Substitutions in a minibinder against an AraC-like DNA-binding protein

The target was an AraC-like DNA-binding protein from Gammaproteobacteria.

Target sequence: MALSLPLPHDPRLQQIGDSLQVHLDDPRTLMDWSRCLGASEKTLSRLFQRETGLTFRAWRQRLRLLSALTLLEQGDSVTAVALGCGYDSPSAFISVFRQQFGTTPGNFFMY

Starting binder sequence: MSEEEEERNLRNFAIVLRGIREYYEEKGEPGQEVKGFALIDELMEIARSSKTPEEAIKRIKEFLSQ

Structure prediction before any mutation:
Amino acid sequence: MALSLPLPHDPRLQQIGDSLQVHLDDPRTLMDWSRCLGASEKTLSRLFQRETGLTFRAWRQRLRLLSALTLLEQGDSVTAVALGCGYDSPSAFISVFRQQFGTTPGNFFMY
Amino acid sequence: MSEEEEERNLRNFAIVLRGIREYYEEKGEPGQEVKGFALIDELMEIARSSKTPEEAIKRIKEFLSQ
């Protein structure tokens, strides 16, 4: 199961990642971030892929999924976790979860 | 790939996530779990080679402390 989250090395990308870890539901696109950091979106996009092997969107989705799992492990509700991690709905989150793990969030943590 | 192997992998993954969360909570760094996420492949091997969940979590925390 290849769910590790490769971390970027460029300081600007690290700043994006640090912010997203605290504000998982932040909707900013990479274009929005490029304006905040004073860098071109094209440059940040290329660096994200080079350094992590993932697009920004894919990297964010994996961060959100892994973070959602840790919140569920500590007992937060599926609804609160799904919305707090930027999913449109609990059913959108459950769909992604089931696609990835073959089971529901409730069943996953019964071990 | 058997259902038993898939269930074992999911169980090990849940153990790894718990170890990551507990480690960074204990260190007063609850926003740093992403450092553990970068090491999931290594942590999964630790879980696979451990006899009990308690042993796995202990070894995971030792690995993260390096």

All structures and binding outcomes described here were predicted by computer, and none was measured.

The first mutant was A38S, at a residue in the binder's second helix that lay against the target's L7. Modeling suggested that the binder retained its affinity. Serine touched L7 as alanine had, probably because it is only a little larger. The starting design was kept.

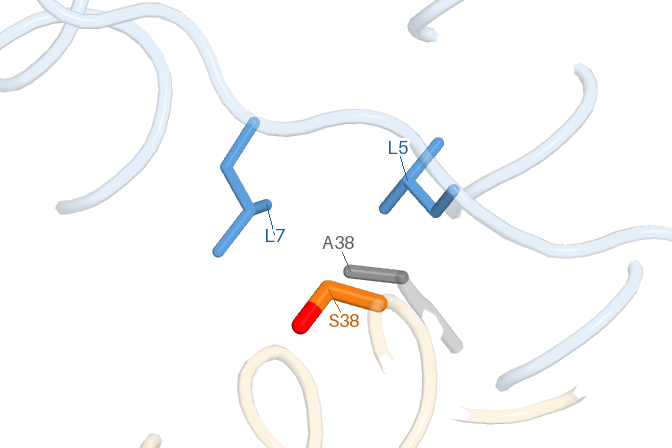
A38S beside the target's L5 and L7, with the old side chain in gray, the new one in orange and target residues in blue. These views use one predicted model apiece and draw its polar contacts as dashes; the discussion ignores those that don't recur across predictions.

E33Y replaced a second-helix glutamate that had no lasting contact with the target. In the model, the substitution seemed favorable to binding. The tyrosine settled against the target's T70, which the binder's F37 left. The binder's R21 also reached T70, and its R18 gained a hydrogen bond to the target's Y111. The ring likely added buried surface at an unused position, and this mutant became the best design so far.

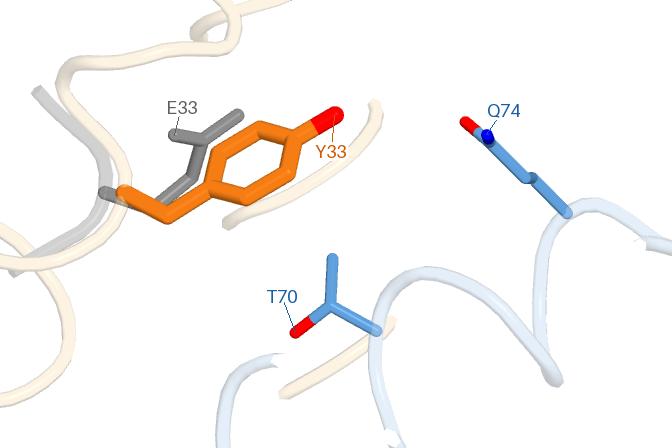
E33Y with the target's T70 and Q74.

A38S was then tried alongside Y33, with the alanine still touching the target's L7. Versus the best design so far, the mutant was predicted to bind about equally well. S38 kept the L7 contact, and both it and the binder's F37 gained hydrogen bonds involving backbone with the target's S4. These brought no evident advantage, and alanine stayed.

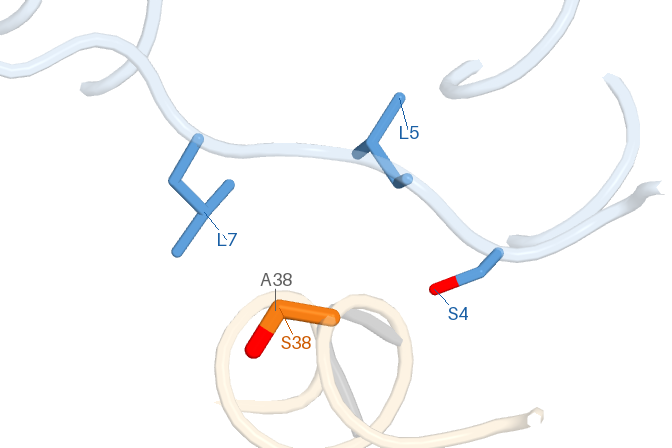
A38S with the target's S4, L5 and L7.

R18Y replaced a first-helix arginine that formed a salt bridge with the target's E73 and a hydrogen bond with its Y111. The binder was predicted to lose affinity. Tyrosine still touched E73 but made neither polar interaction, a loss that contact alone apparently could not repay.

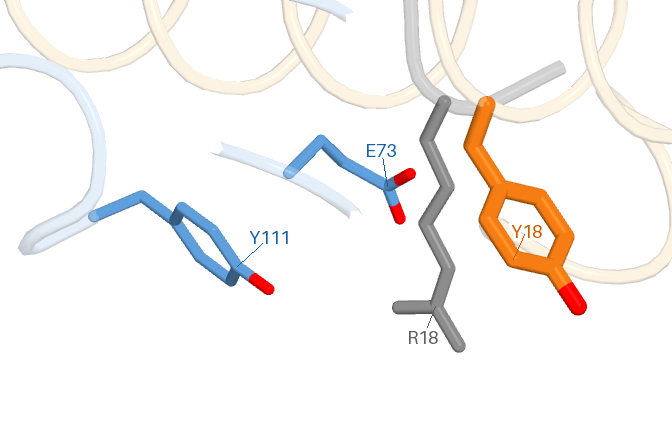
R18Y with the target's E73 and Y111.

G31E altered a second-helix glycine that only grazed the target's Q21. The substitution appeared unfavorable to modeled binding. Glutamate likewise just brushed Q21, while the binder's Y33 reached the target's S67 and its D41 hydrogen-bonded to the target's S4. These contacts did not explain the decline.

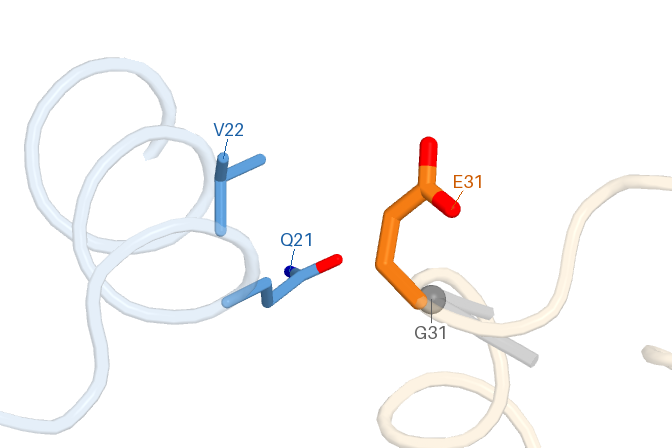
G31E with the target's Q21 and V22.

R21H changed a first-helix arginine that lay against the target's T70 and Q74 and formed a salt bridge with its E73. This mutant was predicted to be a weaker binder than the best design so far. Histidine kept both neighbors and hydrogen-bonded to Q74, but the salt bridge disappeared, as did the links from the binder's R18 to Y111 and Y33 to T70. A shorter, mostly neutral side chain was probably a poor substitute for the charge pair.

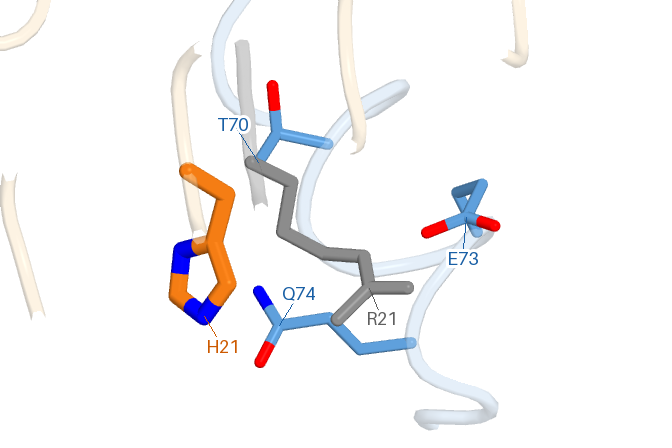
R21H with the target's T70, E73 and Q74.

I15L exchanged a first-helix residue touching the target's Y111 for its isomer. Modeling suggested that affinity was retained. Leucine made no persistent contact, and the binder's A14 and R18 also lost touch with Y111, while its V34 gained the target's L7. Position 15 seemed peripheral, and isoleucine was kept.

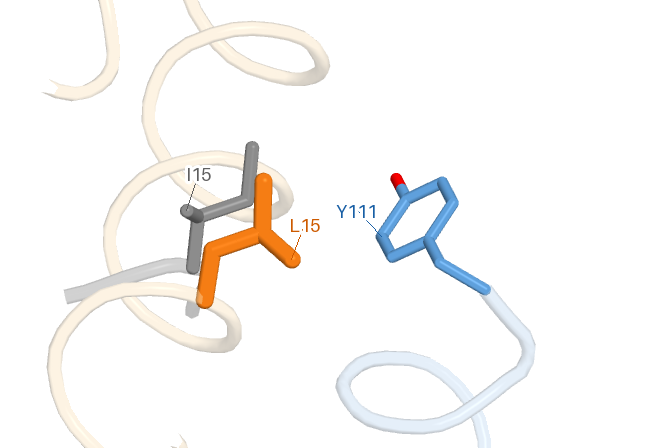
I15L with the target's Y111.

F37Y added a hydroxyl to a second-helix ring nestled among the target's L5, L63, L66 and S67, at a residue joined to L5 by a backbone-to-backbone hydrogen bond. The substitution seemed inconsequential for predicted binding. Tyrosine preserved these contacts and hydrogen-bonded to the target's T70 and the backbone of L66, though the binder's R18 lost its bond to Y111. The new bonds may only have repaid the cost of taking the hydroxyl out of water. Phenylalanine stayed.

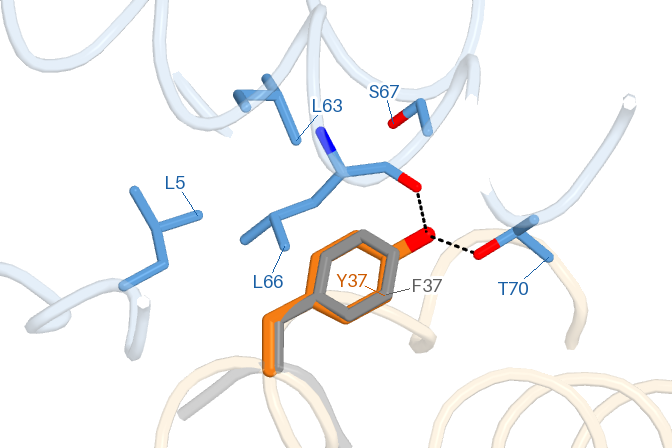
F37Y with the target's L5, L63, L66, S67 and T70.

R18H returned to the binder arginine that engaged the target's E73 and Y111. Versus the best design so far, the mutant was expected to bind about as well. Histidine hydrogen-bonded to both partners, suggesting that a well-placed hydrogen bond to E73 could replace the salt bridge here. Arginine was retained.

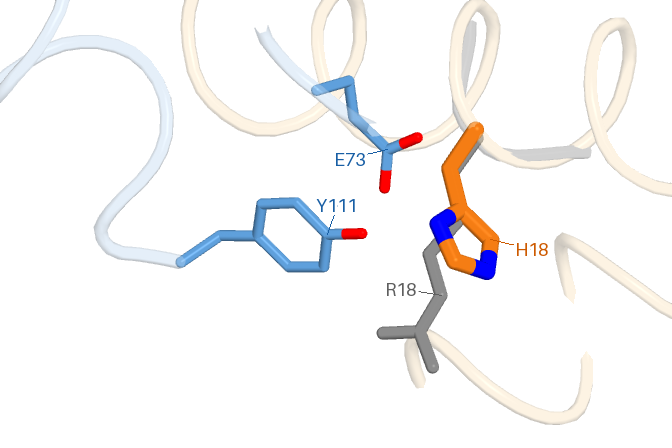
R18H with the target's E73 and Y111.

F37R put a charged side chain in place of the binder ring that rested among the target's L5, L63, L66 and S67. Modeling suggested a large loss of affinity. The mutant could not be placed reliably on the target, so its contacts were unknown. Burying a charge among leucines would plausibly be costly.

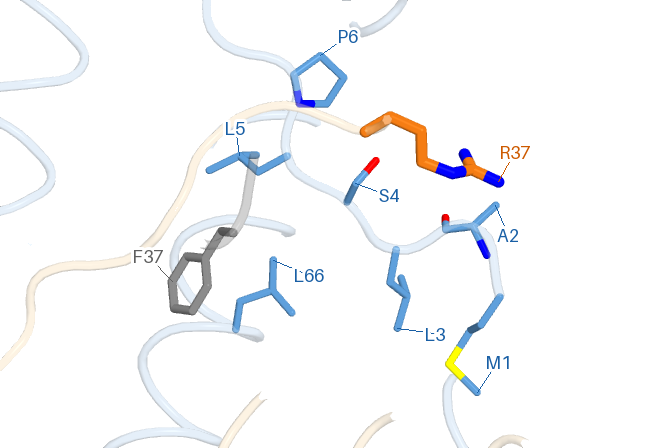
F37R laid onto the earlier design's pose, with the target's M1 through P6 and L66.

A38I enlarged the binder's alanine next to the target's L7. The substitution appeared highly unfavorable to predicted binding, and no trustworthy bound arrangement emerged. Since serine had been tolerated, the likeliest explanation was too little room for a bulky, branched side chain.

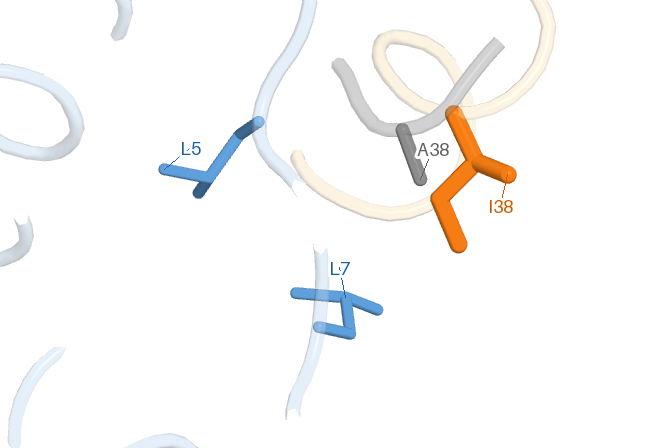
A38I with the target's L5 and L7.

I40F replaced a second-helix isoleucine that touched the target's S4 and L66. The mutant was predicted to be the weaker binder. Phenylalanine lay against the target's L3 and S4 but left L66, and both it and the binder's D41 gained hydrogen bonds to S4. The ring may have fitted the space beside L66 less well, with the added bonds failing to compensate.

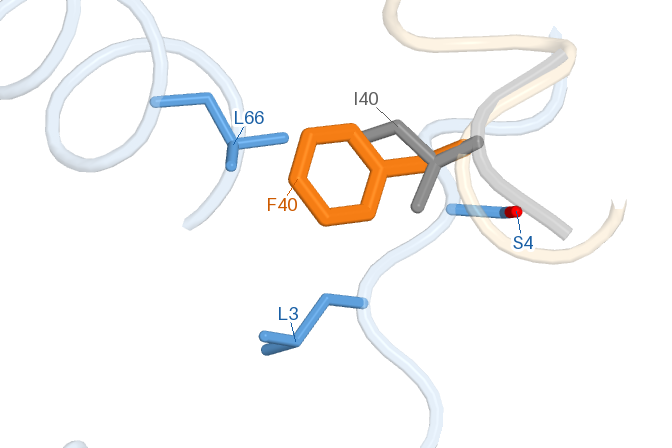
I40F with the target's L3, S4 and L66.

R18E reversed the charge of the binder residue paired with the target's E73 and hydrogen-bonded to its Y111. In the model, the binder lost affinity. Glutamate kept the bond to Y111 but brought a negative charge close to E73, probably causing repulsion. Across the variants at position 18, an attractive polar interaction with E73 best distinguished the tolerated residues.

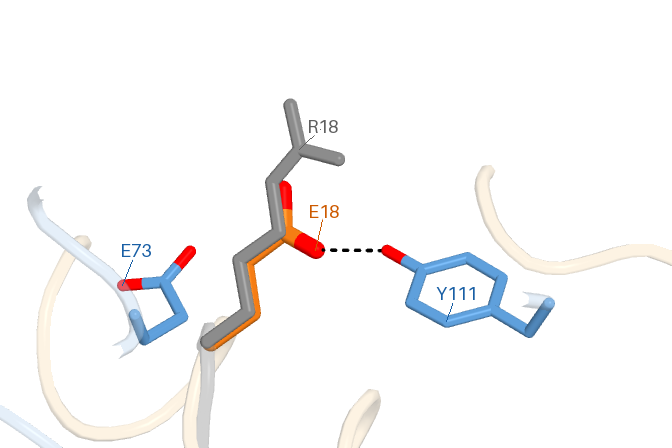
R18E with the target's E73 and Y111.

L17Y changed a first-helix leucine whose only target contact was L69. The substitution seemed favorable to computed binding. Tyrosine kept L69, extended to the target's T70, E73, F108 and F109, and hydrogen-bonded to E73. Nearby, the binder's L10 gained the target's T103 and Y111, while its F13 gained A2 and left L66 and L69. Tyrosine likely suited a site where nonpolar surface borders a carboxylate, offering a ring to one and a hydroxyl to the other. This mutant, carrying E33Y+L17Y, became the best design so far.

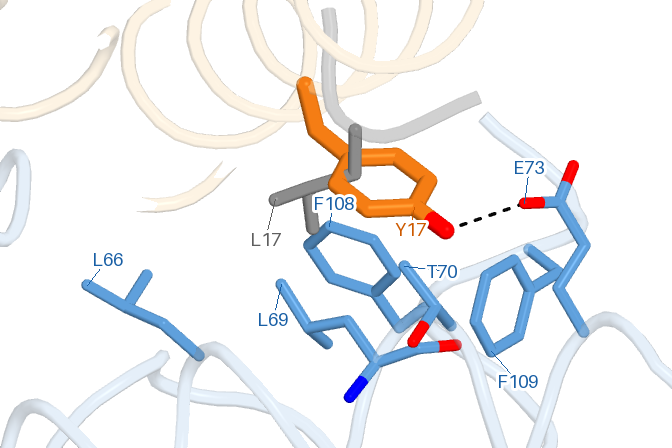
L17Y with the target's L66, L69, T70, E73, F108 and F109.

A14I enlarged a first-helix alanine that touched the target's F108. Versus the best design so far, the mutant was predicted to be a much stronger binder. Isoleucine contacted the target's F108, F109 and Y111, although the binder's Y17 withdrew from F108. The binder's R18 formed a salt bridge with E73, and its V34 reached the target's Q21 and L66. The larger nonpolar side chain probably filled space that alanine had left open against the aromatic cluster. This mutant became the best design so far.

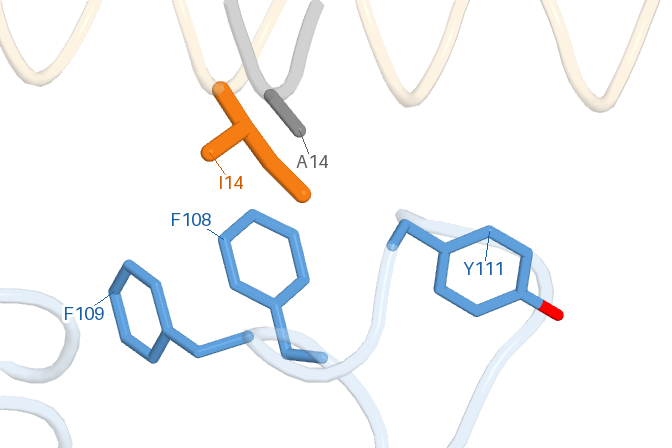
A14I with the target's F108, F109 and Y111.

F37I replaced the binder's phenylalanine, which by then touched the target's L66 and still shared a backbone hydrogen bond with its L5. Modeling suggested a steep drop in affinity and gave no dependable complex. Hydrophobicity alone was apparently insufficient. A flat ring may have been needed, or branching near the backbone may have disturbed the pairing with L5.

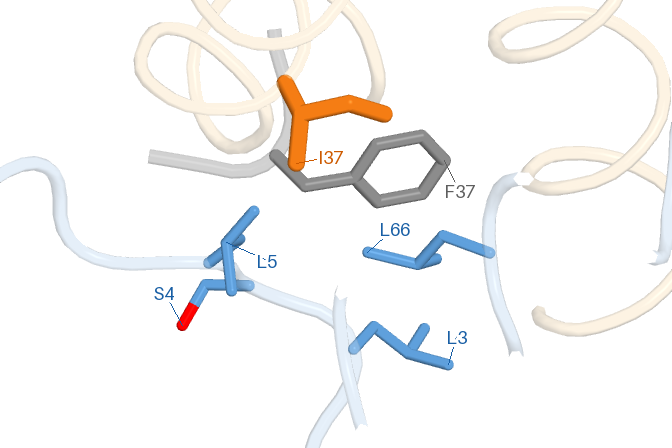
F37I with the target's L3, S4, L5 and L66.

The best design overall carried A14I+L17Y+E33Y. It was predicted to bind far better than the starting design, with a confidently modeled interface.

Final binder sequence: MSEEEEERNLRNFIIVYRGIREYYEEKGEPGQYVKGFALIDELMEIARSSKTPEEAIKRIKEFLSQ

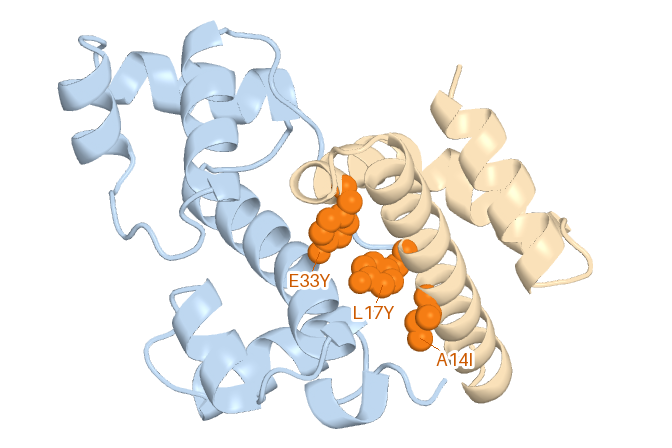
The whole final complex, with the target in pale blue, the binder in pale orange and the side chains that differ from the start as orange spheres.

Taken together, the predictions favored a first helix that covered the target's F108, F109 and Y111 with nonpolar side chains, notably isoleucine at binder position 14, supported by the unvaried L10 and F13. They favored tyrosine at binder position 17, spanning the target's L69 and E73. That glutamate was best served by arginine at position 21 and arginine or histidine at 18.

On the second helix, the predictions favored tyrosine at position 33 against the target's T70, and an aromatic residue at 37, near the target's L66 and paired through its backbone with L5. Position 38 called for a small side chain beside the target's L7, while isoleucine was preferred to phenylalanine at 40 and glycine to glutamate at 31. The changes to avoid were arginine or isoleucine at 37, bulk at 38, and loss of the polar attraction to E73 at 18 or 21. Extra hydrogen bonds alone did not reliably improve predicted binding, whereas each gain came from a larger side chain that reached additional target surface.